Mutating a minibinder against a DUF4352 domain protein

Our starting design was a helical minibinder of 93 residues, lying across strands, loops and a short helical stretch of its target, a DUF4352 domain-containing protein from Betaproteobacteria. Every structure and binding effect here was computed, not measured.

The target sequence: MSRRSLFAGAIACAGLVLASAPRGAMAQTSPEATTTRSTSDRGVTIKVTPKSIGTLDSRWEFTVVLDTHSADLNDDLARSATLATDEGRTFKPVSWEGAPPGGHHREGLLAFDVPAPRPGVIELRIARLGEFAPRIFRWQL

The starting binder: MSLEEMVNFAVEYLLEEAKKRGVEIDEASLRRLLRAKIRYELAVLGGGKGISREELLEILKKEIELFVENPPSAEELEENARIFKEAFKVALQ

Predicted complex (target, then binder):
Amino acid sequence: MSRRSLFAGAIACAGLVLASAPRGAMAQTSPEATTTRSTSDRGVTIKVTPKSIGTLDSRWEFTVVLDTHSADLNDDLARSATLATDEGRTFKPVSWEGAPPGGHHREGLLAFDVPAPRPGVIELRIARLGEFAPRIFRWQL
Amino acid sequence: MSLEEMVNFAVEYLLEEAKKRGVEIDEASLRRLLRAKIRYELAVLGGGKGISREELLEILKKEIELFVENPPSAEELEENARIFKEAFKVALQ
């Protein structure tokens, strides 16, 4: 009993697809994958919104907003953040482009090299000094 | 304090306080979490500065209240330990 190795690699309805080119497959990210995630703990709120995580982006970027009423926000996000994927890869940020440490409100862009191949689930993890659990922001792509 | 001194102090404090309040926490898993977390915090977040016993105690006093309100399972402790180990490894790249 030999294995079946014949795959019709052709896209069905190739003629019909010309009018509907694979634009959606190239550019679309579901609304769920771009939803802002938020944590509030110990008087510090962190909100994260995926900004550029599509299949055509040359770098992945997340908007990160930190707010507090009580203490200075001294996080070094380029060191304290980690991007993890469902297949077990982890990435450190390549840059933080935002407010420097200090103050009660910080906002900026946290950038990563693109995880390839594209993962199905991602977690942005932010470790904060003195917090026993990391802040987890998760998206299904 | 050295890394192992901080870990031993933190484990003993949290287990004793949890016991006083009728909460059971798996010691081996807690120790693995605390070692991973403290190592990461000292090397990556704290700029290489150690912390005093008094500073560590202030942190632990806040954490025990969360532990009592929402006791971590051994599985949760191990998962957080794994996450801090991964964060440490990535930060060294």
């Amino acid at each position: 009993m030999s294995r079946r190795s014949l795959f019709a690699g052709a896209i069905a309805c190739a003629g019909l697809v010309l009018a509907s080119a694979p634009r959606g497959a190239m550019a679309q990210t579901s609304p769920e994958a771009t939803t802002t995630r938020s944590t509030s703990d110990r008087g510090v709120t962190i909100k994260v919104t995926p900004k550029s995580i599509g299949t055509l982006d040359s770098r992945w970027e997340f908007t990160v907003v930190l707010d507090t009423h009580s203490a200075d926000l001294n996080d070094d996000l380029a060191r304290s953040a980690t991007l993890a994927t469902d297949e077990g890869r982890t990435f450190k940020p390549v840059s933080w482009e935002g407010a420097p440490p200090g103050g009660h409100h910080r906002e900026g862009l946290l950038a990563f090299d693109v995880p390839a191949p594209r993962p199905g689930v991602i977690e942005l993890r932010i470790a904060r000094l003195g917090e026993f659990a990391p802040r987890i922001f998760r998206w299904q792509l | 304090m050295s890394l192992e001194e901080m870990v031993n102090f933190a484990v003993e404090y949290l287990l004793e306080e949890a016991k006083k309040r009728g909460v059971e926490i798996d010691e081996a898993s807690l120790r693995r979490l605390l070692r991973a977390k403290i190592r990461y915090e000292l090397a990556v977040l704290g700029g290489g500065k150690g912390i005093s016993r008094e500073e560590l105690l202030e942190i632990l006093k806040k954490e025990i209240e969360l532990f009592v309100e929402n006791p971590p399972s051994a599985e949760e402790l191990e998962e957080n330990a794994r996450i801090f180990k991964e964060a440490f490894k990535v930060a060294l790249q």

The binder gathered Leu14, Leu34, Phe67 and Phe84 around Phe132, on a target loop. Its second helix hydrogen-bonded to the target's Arg79 and Gly130, while its Glu63 and Glu86 formed salt bridges with the target's Arg42 and Arg125. Each step began from the best design so far, which I'll call the baseline.

The first step changed binder Leu60, a third-helix residue that grazed target Phe132, to Ala. In predicted binding, this was neither a gain nor a loss, and Leu stayed. Alanine made no lasting contact, suggesting that the original touch mattered little here.

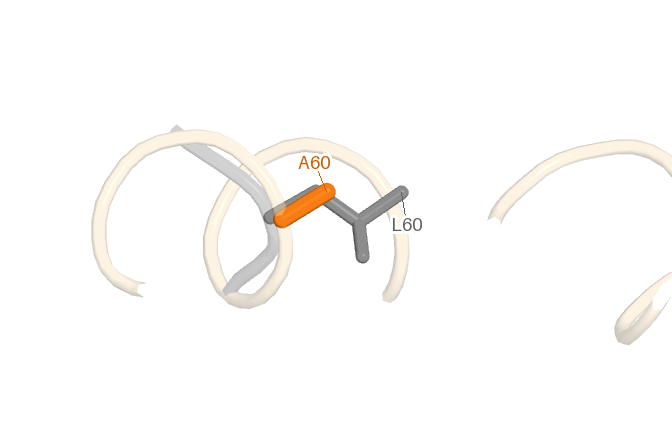
Leu60 to Ala, with the old side chain gray and the new orange; target residues, blue in other close-ups, are too distant to appear. Throughout, dashed lines are the polar contacts of just the one model drawn; the text goes by what most predictions agree on, which may be fewer bonds.

Next, binder Leu66, on the same helix and just brushing target Arg42, became His. Against the baseline, modelled binding was stronger, and His66 was carried forward. Histidine lay against Arg42 and hydrogen-bonded to it, so a polar ring probably suited this charged neighbour better than a hydrocarbon did.

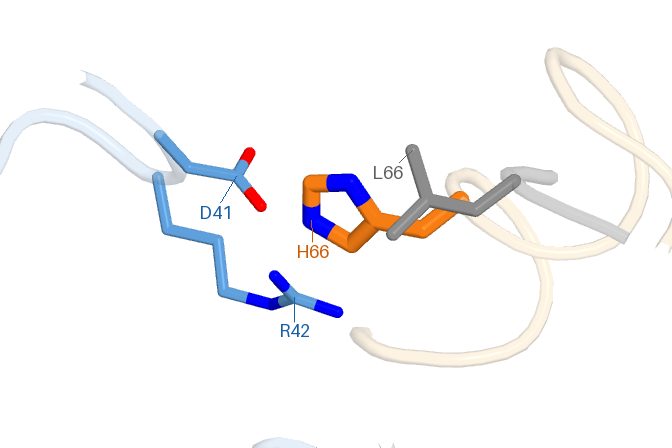
Leu66 to His, beside target Asp41 and Arg42.

Then came Glu41 to Lys with Ala91 to Phe. In the binder's second helix, Glu41 had touched target Leu129 and hydrogen-bonded to the Gly130 backbone; in its fourth, Ala91 had grazed target Lys92. The prediction was a worse binder, and both were dropped. Phe91 reached the target's Ala78, Arg79, Lys92 and Pro93, while Lys41 kept Leu129 but lost the hydrogen bond. The charge reversal may have outweighed the added packing.

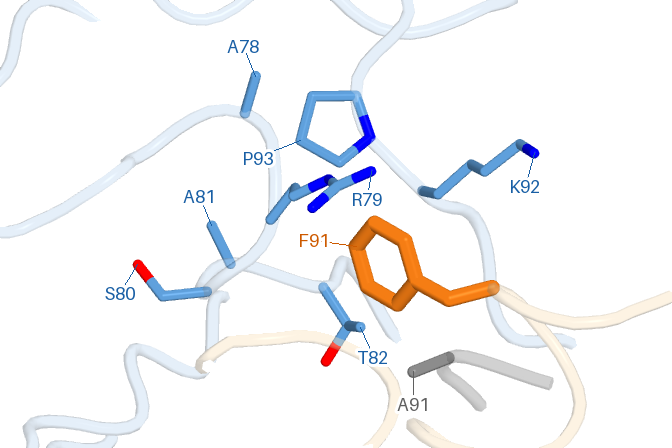
Ala91 to Phe, with target Ala78 through Thr82, Lys92 and Pro93.

The following step paired Leu34 to Arg with Val90 to Met. Leu34, in the binder's second helix, had rested on target Phe132, and Val90, in the fourth, on target Thr90, Phe91 and Lys92. With these mutations, recognition was expected to deteriorate sharply, so neither was kept. Met90 retained valine's partners, but Arg34 left Phe132, and the second helix's hydrogen bonds were lost or rearranged. Putting a charge into the hydrophobic cluster was a plausible cause.

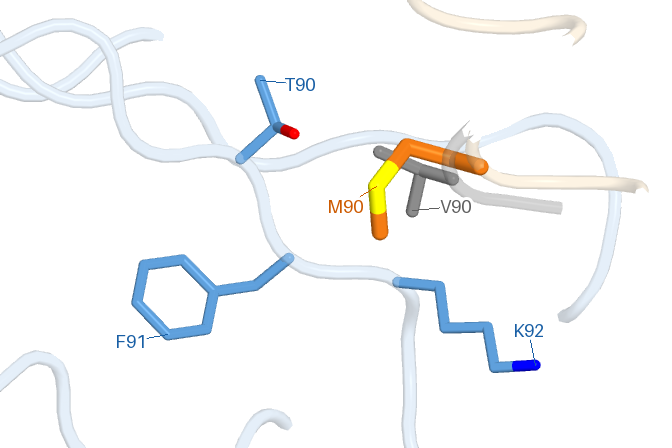
Val90 to Met, beside target Thr90, Phe91 and Lys92.

Binder Val90, on that same patch, then became Lys, while Ser2, in a loop without steady target contact, became Asn. Computed binding was far worse than the baseline's, and the pair was discarded. Asn2 found no partner; Lys90 hydrogen-bonded to the backbone of target Thr90 but let go of Phe91. A positive charge beside target Lys92 may have been unwelcome.

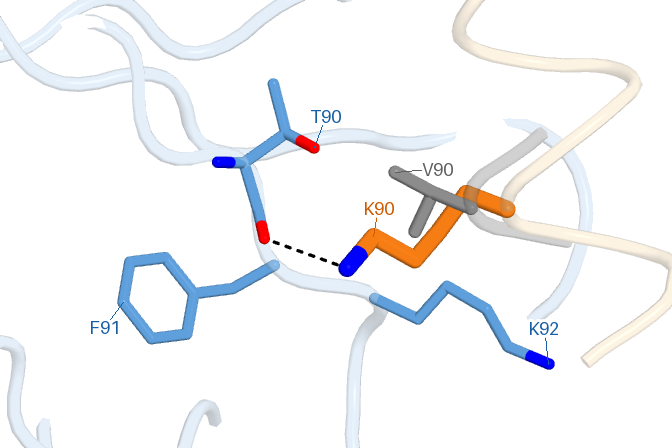
Val90 to Lys, beside target Thr90, Phe91 and Lys92.

Another step combined Glu41 to Arg, at the binder's contact with target Leu129 and Gly130, and Glu75 to Ala, at a fourth-helix position without a steady partner. As a result, much predicted affinity was lost, and the baseline stood. The binder could not be placed reliably, leaving no contacts to interpret, though charge reversal at 41 was again a suspect.

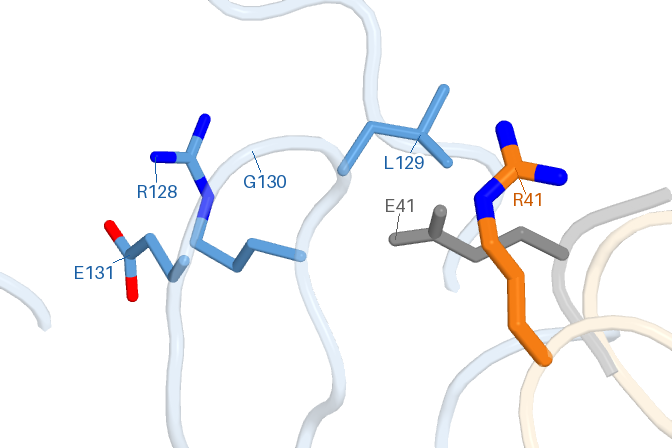
Glu41 to Arg, with target Arg128 through Glu131.

Binder Glu41 next became Gln, while Phe84, which lay against target Phe132 and Pro134 from the fourth helix, became Tyr. In terms of modelled binding, this was a setback, and neither was retained. Tyr84 hydrogen-bonded to the Phe132 backbone, but Gln41 lacked the bond to target Gly130, and the salt bridge to target Arg42 disappeared. Either the missing charge or the added hydroxyl could have been responsible.

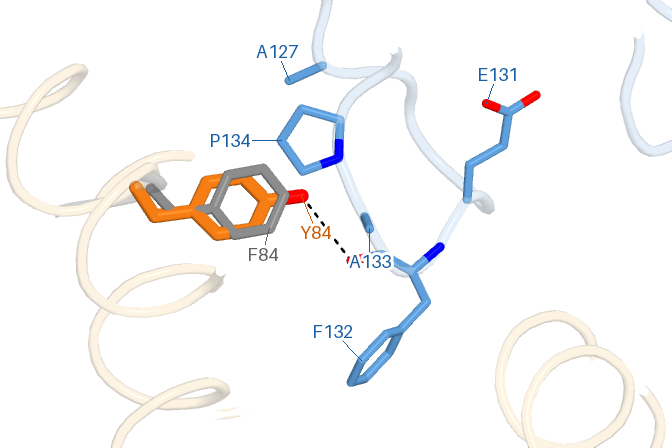
Phe84 to Tyr, with target Ala127 and Glu131 through Pro134.

The same binder glutamate, Glu41, then became Leu, alongside Glu79 to Asp, at a fourth-helix site with no lasting contact. Compared with the baseline, predicted binding was weaker, and both were set aside. Leu41 only skimmed target Leu129, and the salt bridge to target Arg42 was again lost. A hydrophobic side chain seemed a poor substitute for the acid.

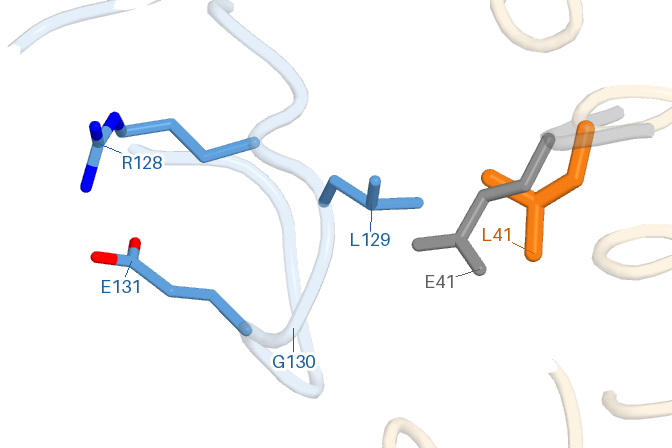
Glu41 to Leu, with target Arg128 through Glu131.

Binder Arg82, whose positive charge sat on the fourth helix near target Arg125, was changed to Asn. The computed result was essentially no change in binding, so Arg remained. Asn82 had no steady contact, and any repulsion it relieved was probably small.

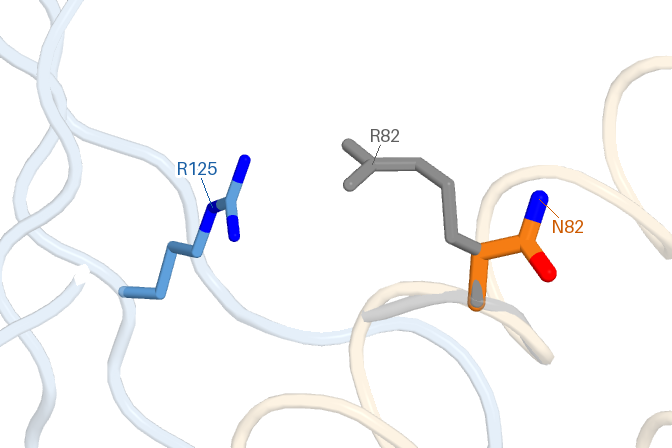
Arg82 to Asn, near target Arg125.

Binder Glu75, which had no regular partner, then became Ile. Recognition was expected to continue unaltered, and the baseline was kept. Isoleucine made no lasting contact either, as one would expect outside the interface.

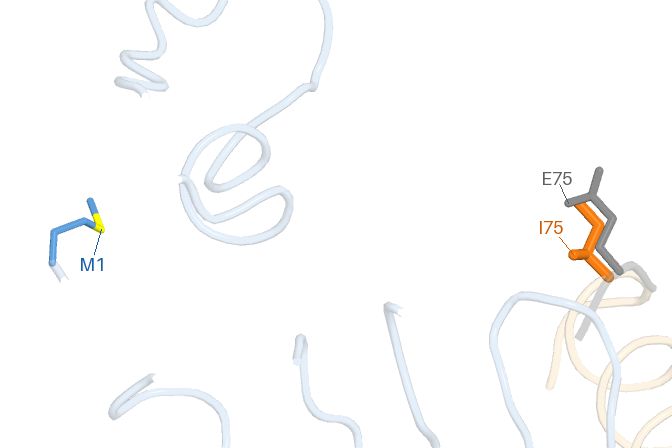
Glu75 to Ile, with target Met1.

Back near target Arg125, binder Arg82 became Glu. Modelled binding was on par with the baseline, which stayed in place. Opposite charges might have paired, but Glu82 formed no steady salt bridge.

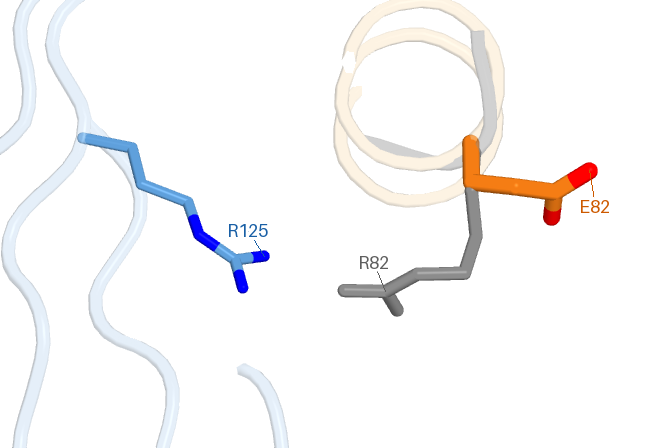
Arg82 to Glu, near target Arg125.

Binder Glu79, also without a regular partner, next became Gln. Predicted affinity was neither gained nor lost, and the mutation was not adopted. Gln79 stayed unengaged, suggesting that this charge mattered little.

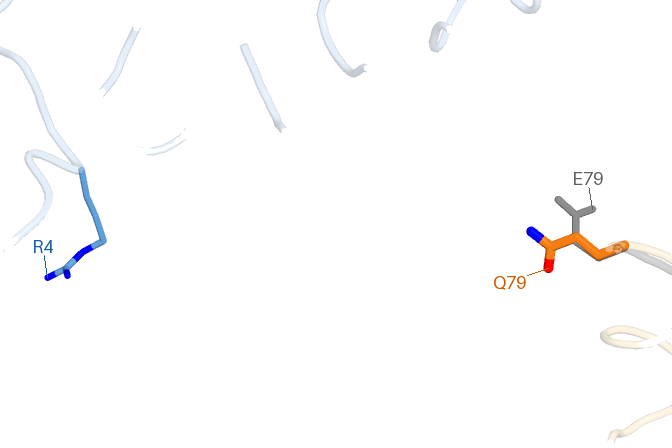
Glu79 to Gln, with target Arg4.

Then Glu41 to Asp came with Leu45 to Glu. Binder Glu41 had held target Leu129 and Gly130, and Leu45, in the loop after the second helix, had leaned on target Ser80. For predicted binding, this was an improvement, and both entered the baseline. Asp41 kept Leu129 without the Gly130 hydrogen bond, while Glu45 only brushed target Ser80 and Ala127. The contacts did not explain the gain, though extra negative charge may have suited this arginine-rich surface. Losing that hydrogen bond was evidently tolerable, which pointed to charge as the likelier issue at 41.

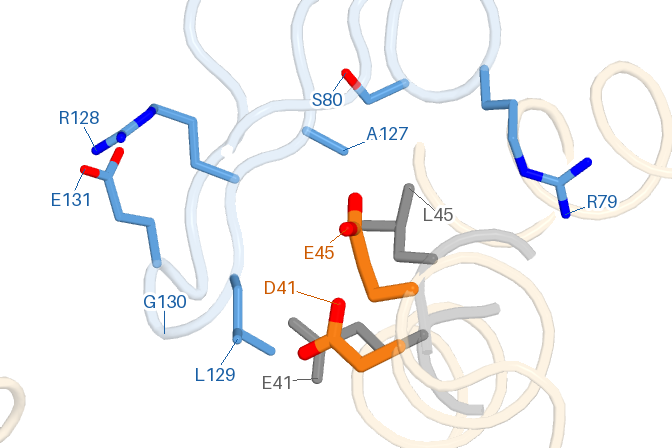
Glu41 to Asp and Leu45 to Glu, with target Arg79, Ser80 and Ala127 through Glu131.

Leu60 to Ala was then repeated in this binder, where the leucine now rested against target Phe132. Set against the baseline, computed binding was stronger, and Ala60 was kept. Alanine hardly reached Phe132, but binder Leu14 settled against the ring, and binder Glu63 against target Arg42 and Glu131. The smaller residue may have let its neighbours fit more closely, a benefit that apparently depended on the intervening mutations.

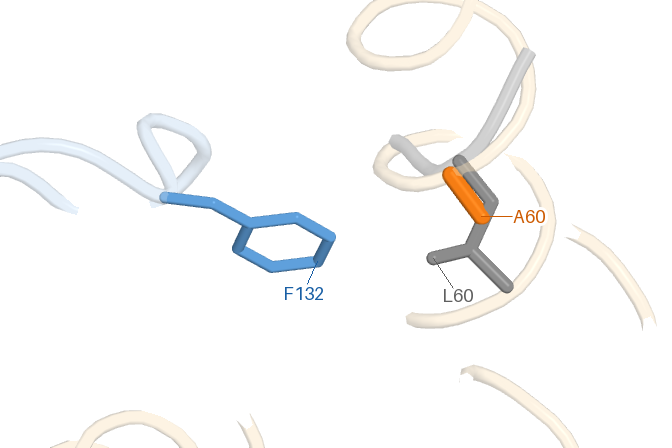
Leu60 to Ala, beside target Phe132.

Binder Lys37, in the second helix and now hydrogen-bonded to the backbone of target Arg128, became Gln. The prediction was a far worse binder, so Lys was retained. No trustworthy pose emerged, and I can only infer that lysine's charge or reach helped hold the target loop.

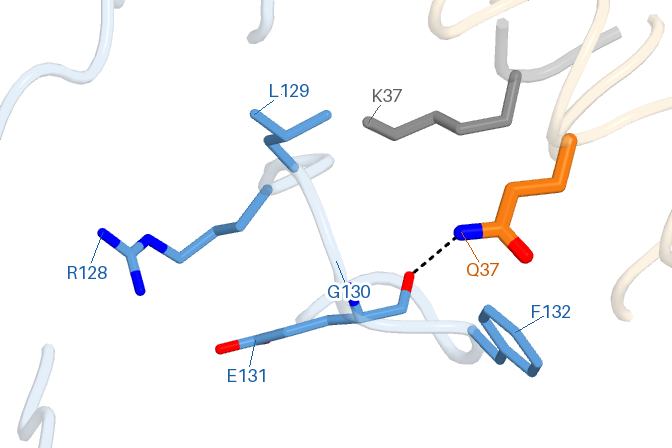
Lys37 to Gln, with target Arg128 through Phe132.

Further along that helix, binder Ala43, which lightly touched target Arg79, became Asp. Recognition was expected to remain about the same, and Ala stayed. Asp43 still only grazed Arg79, without a salt bridge, and hydrogen bonds gained elsewhere brought no clear benefit.

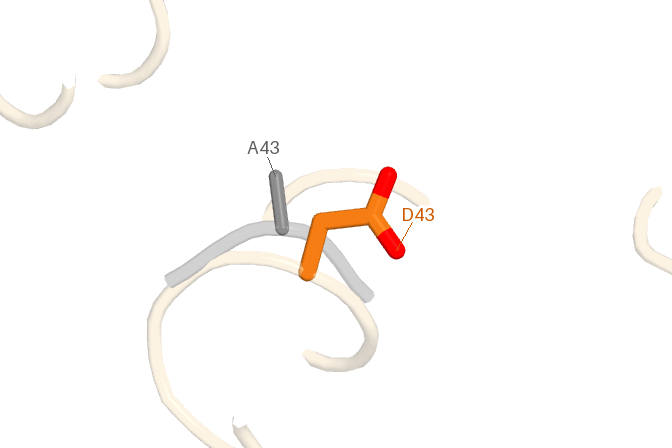
Ala43 to Asp, with no target residue near enough to draw.

The best design overall therefore carried Glu41 to Asp, Leu45 to Glu, Leu60 to Ala and Leu66 to His. It was predicted to bind far better than the starting design, with a confidently modelled interface.

Its sequence: MSLEEMVNFAVEYLLEEAKKRGVEIDEASLRRLLRAKIRYDLAVEGGGKGISREELLEIAKKEIEHFVENPPSAEELEENARIFKEAFKVALQ

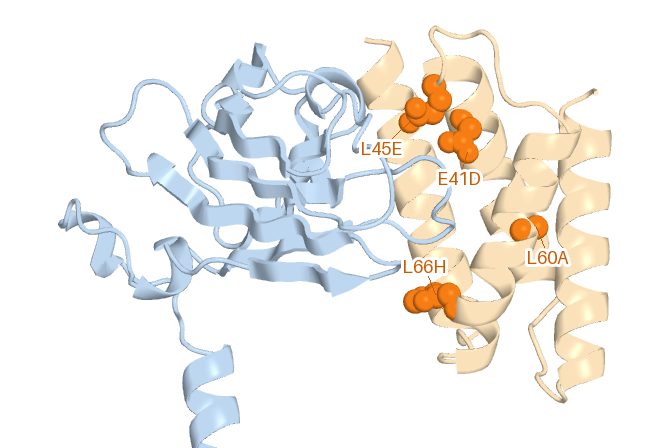
The whole final complex, with the target pale blue, the binder pale orange and the mutated side chains as orange spheres.

So what did this target want? The predictions favored a hydrophobic pocket for its Phe132, built from binder Leu14, Leu34, Ile59, Phe67 and Phe84, with a small residue at 60 once the other mutations were present. Around that pocket, they favored polar partners: binder Glu63 and His66 for target Arg42, Glu86 for target Arg125, and Lys37 for the backbone of target Arg128. Acids at binder positions 41 and 45 did well together, while binder Val44 held target Arg79 and Val90 met target Thr82 and Lys92.

The clearest thing to avoid was glutamine in place of binder Lys37. The predictions also argued against losing the acid at 41, placing arginine at 34, or putting a long side chain at 90, although each of those was seen only alongside another mutation. Single changes at binder positions 43, 75, 79 and 82 made little predicted difference.